Biochemist: The target is a DsrE family protein from Thioalkalivibrio: MDALLETNPPPHGVMFLIRNEREDALVELLPRARYYIERMQARLPGTHMAVISYGPELVALSHAKRADYPGLQDEAVALAQMDNVDLHLCGAFAADVNLDAGDFPPELDVVPSSTATYQDYEALGYETIVLQPAW

The starting binder is a nanobody, numbered sequentially along its chain: QVQLQESGGGLVQAGGSLRLSCAASGSDSFVFSMGWYRQAPGKLRELVAAIDIFGDTKYADSVKGRFTISRDNAKNTVYLQMNSLKAEDTAVYYCNALGLLRLREYEYWGQGTQVTVSS

How does it sit?

Structural biologist: Its three CDR loops gather around a helical stretch of the target bearing Pro31, Arg32, Tyr35 and Tyr36. CDR3 also reaches the target's N-terminus and a strand carrying Glu127 and Ile129, while CDR1 and CDR2 meet target Trp135. All structures and binding effects here are computed, and would need confirming by experiment.

Biochemist: In the binder, CDR1's Phe32 touches target Pro31, Arg32, Tyr35 and Tyr36, and CDR3's Leu100 touches target Leu4, Tyr36, Met40 and Ile129. Does Phe32His with Leu100Phe reduce binding?

Structural biologist: Yes, predicted binding falls sharply, and no reliable pose emerges. Phenylalanine may crowd the leucine's site, but the two mutations cannot be separated here.

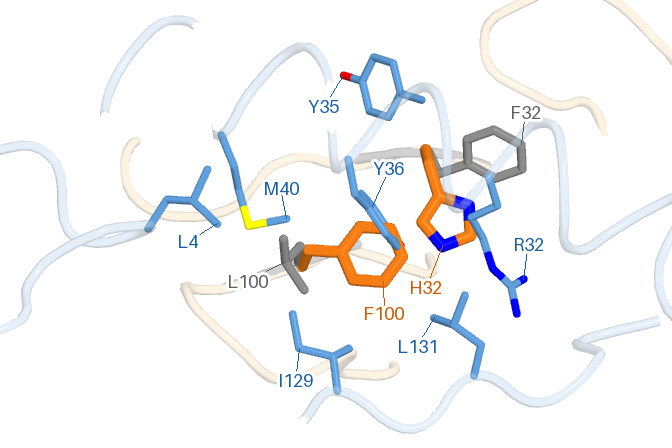
Leu100Phe and Phe32His are overlaid on the earlier pose near target Tyr35, Tyr36 and Met40, with old side chains gray, new ones orange and target residues blue. Each close-up shows one of several predicted models, with close polar atoms joined by dashes; the description keeps to bonds found in a majority of the models.

Biochemist: CDR2's Phe54 rests against target Pro31 and Tyr35. Assuming a mutant combining Phe54Leu and Leu100Gln were built, would it beat the starting design?

Structural biologist: Probably not; it is predicted to fall far short, without a convincing placement. Losing an aromatic ring or putting a polar amide among hydrophobic residues could each be responsible.

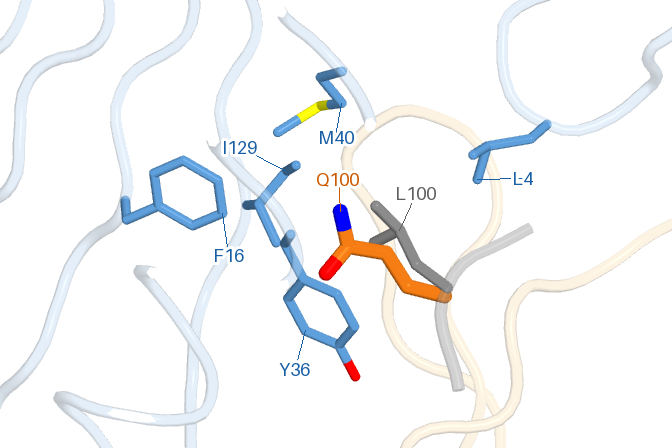
Leu100Gln is overlaid on the earlier pose near target Tyr36, Met40 and Ile129.

Biochemist: CDR3's Arg102 makes a salt bridge with target Glu6 and a backbone hydrogen bond with target Ala3. Can Arg102Trp be regarded as beneficial?

Structural biologist: No, it is modelled as very detrimental, leaving the pose uncertain. Tryptophan cannot pair charges with glutamate, and its bulk may disturb the loop.

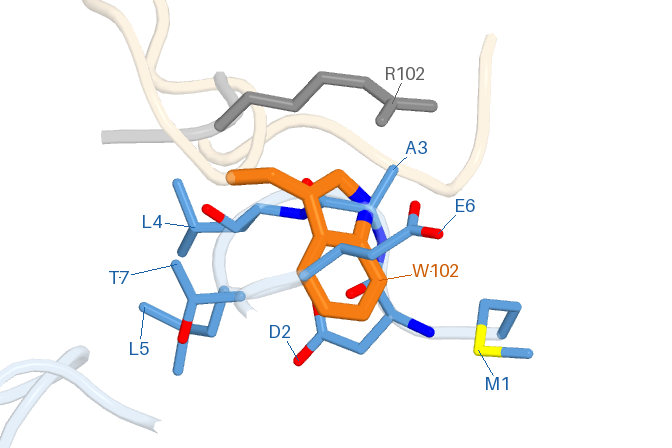
Arg102Trp is overlaid on the earlier pose beside target Ala3 and Glu6.

Biochemist: CDR2's Asp56 only grazes target Trp135. Does Asp56Arg improve binding?

Structural biologist: Yes, in the prediction. Arginine hydrogen-bonds to the backbone of target Val27 and lies against target Pro31, probably because it offers reach and hydrogen-bond donors that aspartate lacks. This mutant becomes the running best.

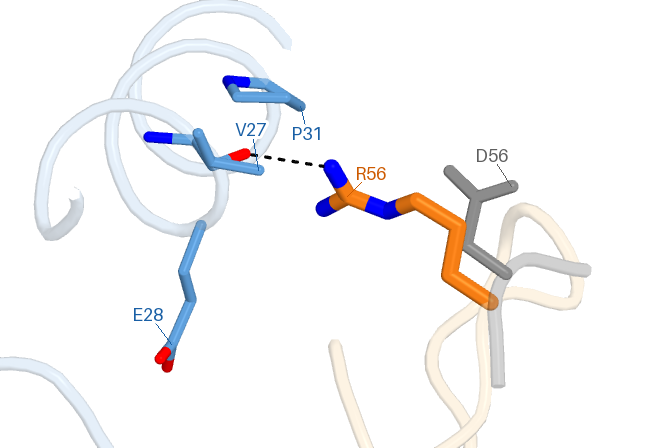
Asp56Arg is shown with target Val27, Glu28 and Pro31.

Biochemist: Binder Leu100 still sits among target Leu4, Tyr36, Met40 and Ile129. True or false: Leu100Tyr would boost affinity.

Structural biologist: False; computed affinity drops steeply, with no dependable pose. This mutation stands alone, suggesting that the site cannot accommodate a large, rigid ring.

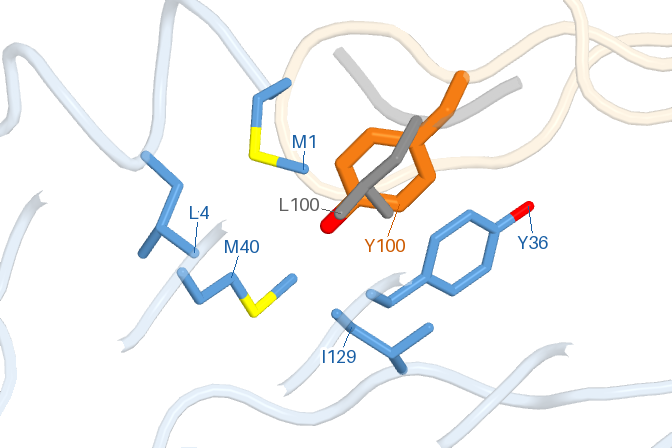
Leu100Tyr is shown with target Leu4, Tyr36, Met40 and Ile129.

Biochemist: Binder Phe32 and Phe54 cover the target helix, while in CDR3 Leu98 touches target Arg32 and Gly99 brushes target Tyr36. Do Phe32Glu, Phe54Asp, Leu98Ile and Gly99Lys together reduce binding?

Structural biologist: Yes, the predicted loss is large, and the binder finds no clear position. Burying acids where rings lay may be costly, though the CDR3 mutations could also distort that loop.

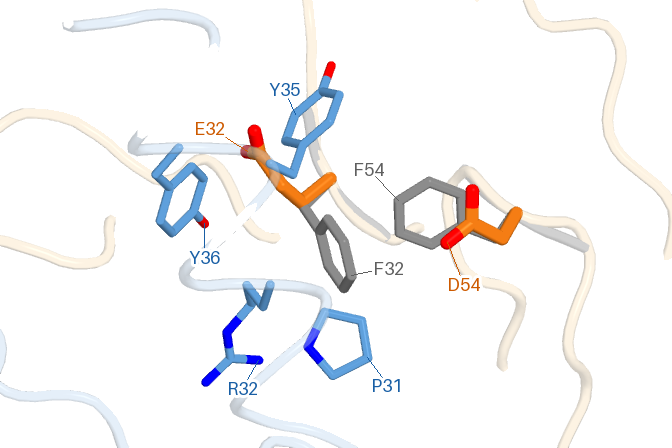
Phe32Glu and Phe54Asp are overlaid on the earlier pose near target Pro31, Arg32, Tyr35 and Tyr36.

Biochemist: Binder Arg56 contacts target Val27 and Pro31. If Arg56Leu were built, would it beat the running best?

Structural biologist: Probably not; it is expected to bind less well. Leucine merely skims target Trp135, and the contacts of binder Ser33 with target Trp135 and binder Arg102 with target Leu4 weaken or go, although binder Phe30 gains target Tyr36. Arginine's reach and hydrogen bond seem to matter, so it stays.

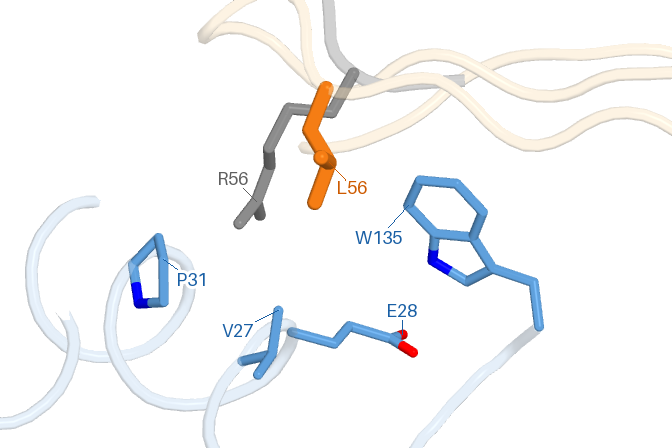
Arg56Leu is shown with target Val27, Pro31 and Trp135.

Biochemist: Can Leu100Asp, replacing the binder leucine beside target Met40 and Ile129, be considered beneficial?

Structural biologist: No, it is predicted to be highly detrimental, with no trustworthy pose. A short, charged side chain would probably underfill this hydrophobic site and pay heavily for shedding water.

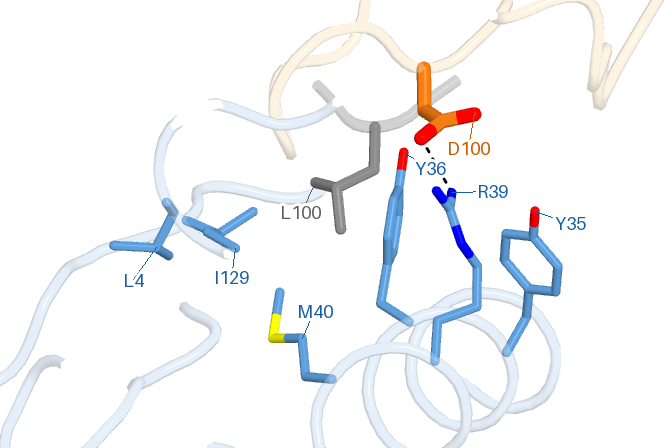
Leu100Asp is shown with target Tyr36, Met40 and Ile129.

Biochemist: CDR2's Ala50 lies against target Trp135. Does Ala50Val improve binding?

Structural biologist: No, it is roughly neutral in the model. Valine meets the same tryptophan, while binder Leu103 loses target Thr7. The extra bulk seems tolerated but unrewarded, so alanine stays.

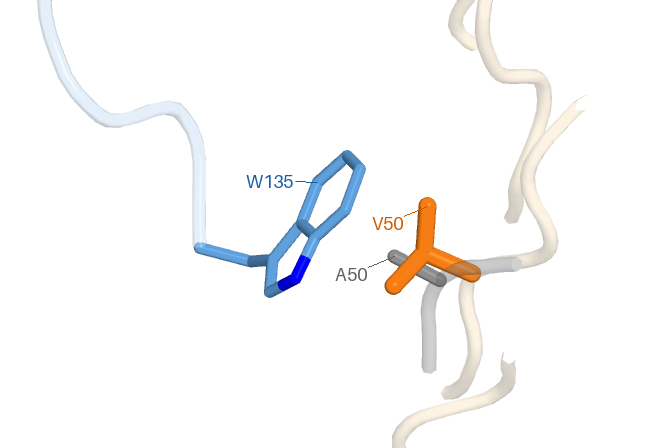
Ala50Val is shown with target Trp135.

Biochemist: CDR1's Phe30 now touches target Leu4, Tyr35 and Arg39. True or false: Phe30Tyr would boost affinity.

Structural biologist: False; predicted affinity stays level. Tyrosine keeps target Tyr35 and Arg39 but loses Leu4, while binder Asp28 picks up target Ala3. The hydroxyl apparently adds little, and the mutation is not kept.

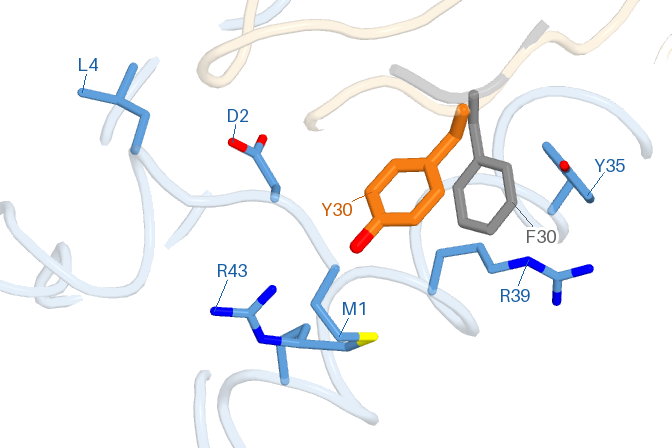
Phe30Tyr is shown with target Leu4, Tyr35 and Arg39.

Biochemist: CDR1's Asp28 hardly reaches target Met1 and Ala3. CDR3's Leu103 touches target Thr7 and Glu127 and shares a backbone hydrogen bond with target Leu4. Does Asp28Val with Leu103Phe reduce binding?

Structural biologist: No, it greatly increases predicted binding, giving a new running best. Binder Phe103 nestles among target Pro11, Val14, Met40, Leu44, Glu127 and Ile129, and binder Ser29 and Phe30 gain contacts with target Arg43. Binder Val28 has no lasting partner, so the ring filling a largely hydrophobic pocket is the likelier explanation, though neither mutation is isolated.

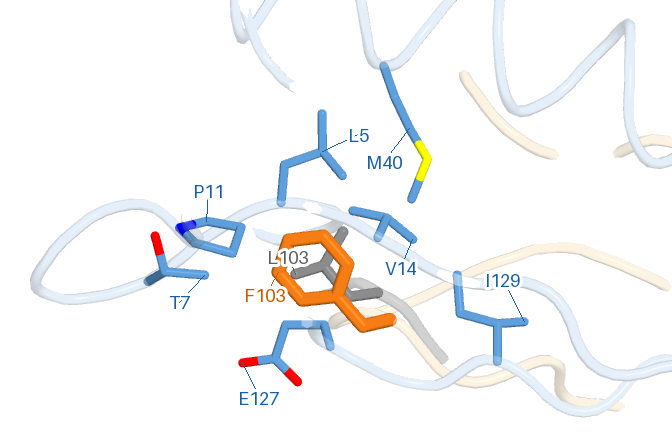
Leu103Phe is shown with target Pro11, Val14, Met40, Glu127 and Ile129.

Biochemist: In CDR1, Val28 is unengaged, Phe30 touches target Leu4, Arg39, Met40 and Arg43, and Ser33 touches target Trp135. CDR2's Ile53 meets target Tyr35. Would a mutant with Val28Asp, Phe30Ile, Ser33Ile and Ile53Pro beat the running best?

Structural biologist: Most likely, yes; predicted binding improves, and all four carry forward. Binder Ile30 lies on target Tyr35, Tyr36 and Arg39, binder Ile33 and Pro53 retain their predecessors' partners, and the restored Asp28 grazes target Leu4. Binder Ser29 loses its hydrogen bonds to the target. Better hydrophobic fit or a stiffer CDR2 might compensate, but the contacts do not settle it.

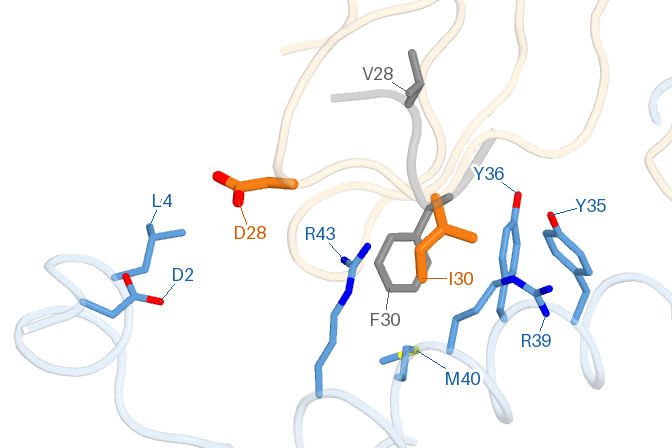
Phe30Ile and Val28Asp are shown with target Leu4, Tyr35, Tyr36 and Arg39.

Biochemist: Binder Ile30 and Pro53 share target Tyr35, CDR2's Asp52 touches target Trp135, and binder Arg56 bonds to target Val27. Can Ile30Tyr, Asp52Asn, Pro53Leu and Arg56Met together be regarded as beneficial?

Structural biologist: No, they are computed to be strongly detrimental. The first three keep their partners, but binder Met56 touches target Val27 without the hydrogen bond, and binder Phe54 loses target Tyr35. Removing arginine plausibly contributes, as with Arg56Leu, but may not explain the whole drop.

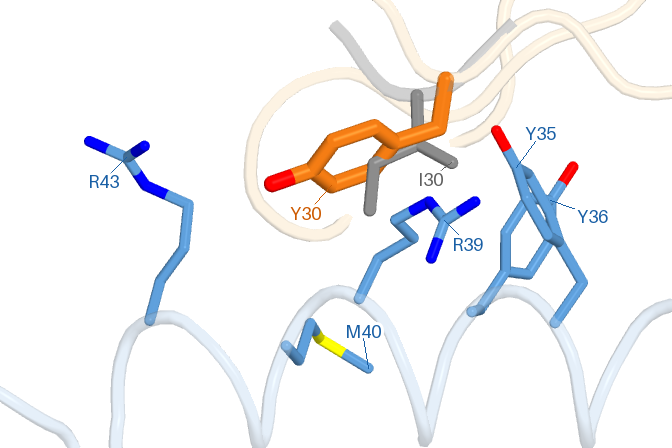
Ile30Tyr is shown with target Tyr35, Tyr36 and Arg39.

Biochemist: CDR2's Asp52 and Lys58 touch target Trp135, and binder Arg102 now only brushes target Leu4. CDR3's Glu105 forms a salt bridge with target Arg32, hydrogen-bonds to target Tyr36 and touches target Leu131. Do Asp52Glu, Lys58Arg, Arg102Ile and Glu105Ala improve binding?

Structural biologist: No, modelled binding is much worse, and the pose is unresolved. Alanine cannot make Glu105's polar interactions, a plausible cause, though the other mutations may share the blame.

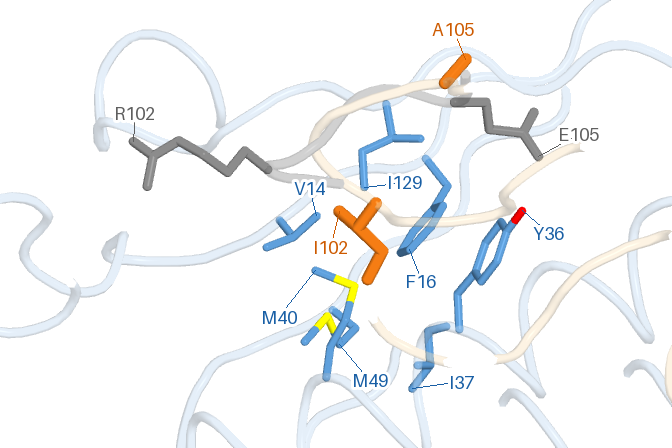
Glu105Ala and Arg102Ile are overlaid on the earlier pose near target Tyr36, Met40 and Ile129.

Biochemist: Binder Phe32 touches target Arg32, Tyr35 and Tyr36, while CDR3's Tyr106 has no consistent partner. True or false: Phe32Asn with Tyr106Ser would boost affinity.

Structural biologist: False; expected affinity stays level, and neither is kept. Asparagine retains target Arg32 and Tyr36, while binder Glu105 leans onto target Arg32 and leaves Leu131. The ring at binder position 32 therefore looks dispensable in this setting.

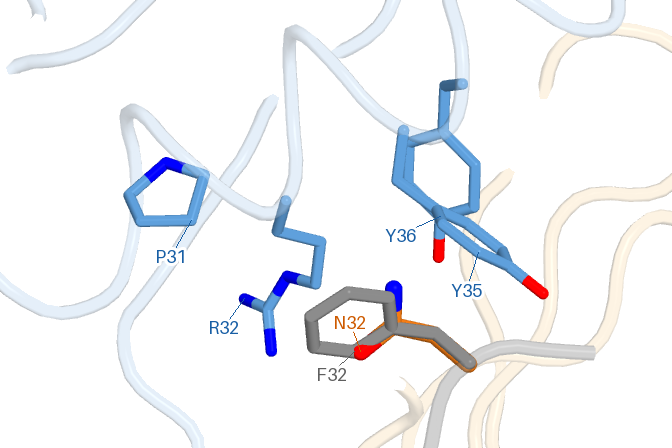
Phe32Asn is shown with target Arg32, Tyr35 and Tyr36.

Biochemist: Binder Ile30 lies on target Tyr35, Tyr36 and Arg39, and its neighbor Val31 skims that Tyr35. Binder Asp52 meets target Trp135, and binder Glu105 meets target Arg32, Tyr36 and Leu131. Do Ile30Thr, Val31Ile, Asp52Asn and Glu105Asp reduce binding?

Structural biologist: Yes, predicted binding drops greatly. Binder Asp105 keeps the salt bridge and hydrogen bond but loses target Leu131, and binder Thr30 loses target Tyr35, which binder Ile31 still skims. Binder Asn52 scarcely reaches target Trp135, and binder Arg56 lets go of target Val27 and Pro31. Several small losses may add up.

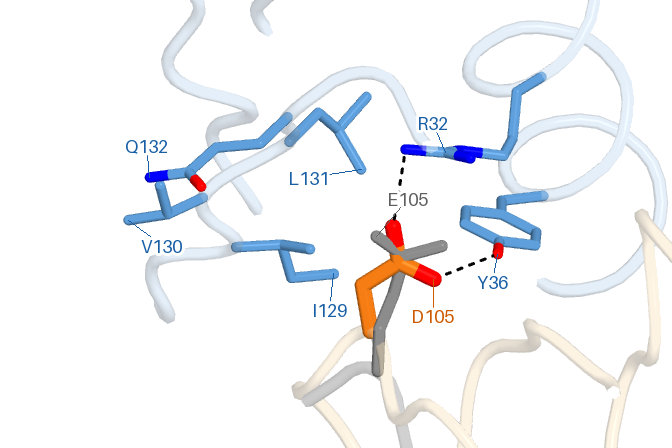
Glu105Asp is shown with target Arg32, Tyr36 and Leu131.

Biochemist: Which design is best overall?

Structural biologist: The one carrying Phe30Ile, Ser33Ile, Ile53Pro, Asp56Arg and Leu103Phe. It has a confidently modelled interface and is predicted to bind far better than the start: QVQLQESGGGLVQAGGSLRLSCAASGSDSIVFIMGWYRQAPGKLRELVAAIDPFGRTKYADSVKGRFTISRDNAKNTVYLQMNSLKAEDTAVYYCNALGLLRFREYEYWGQGTQVTVSS

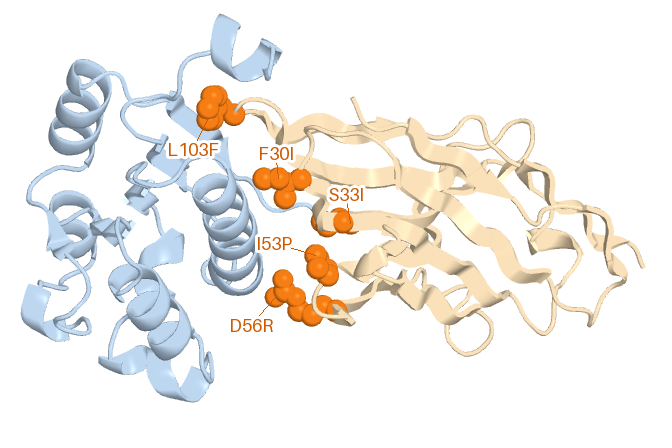
The whole final complex shows the target in pale blue and the binder in pale orange, with side chains that differ from the start as orange spheres.

Biochemist: What does this target want from a binder?

Structural biologist: The predictions favor a hydrophobic CDR3 core, with Leu100 and Phe103 against target Met40 and Ile129. They also favor long polar side chains around it: binder Arg56 reaching the backbone of target Val27, and binder Glu105 pairing with target Arg32 and Tyr36. Nonpolar Ile30, Pro53 and Phe54 on the binder cover target Tyr35, and binder Ile33 meets target Trp135. Of these preferences, only Leu100 and Arg56 rest on single mutations; the others come from combinations.

Binder positions 32 and 50 appear to allow some latitude. The predictions argue against aromatic or polar residues at binder position 100, tryptophan at 102 while that arginine pairs with target Glu6, and replacing binder Arg56 with a side chain that cannot donate its hydrogen bond.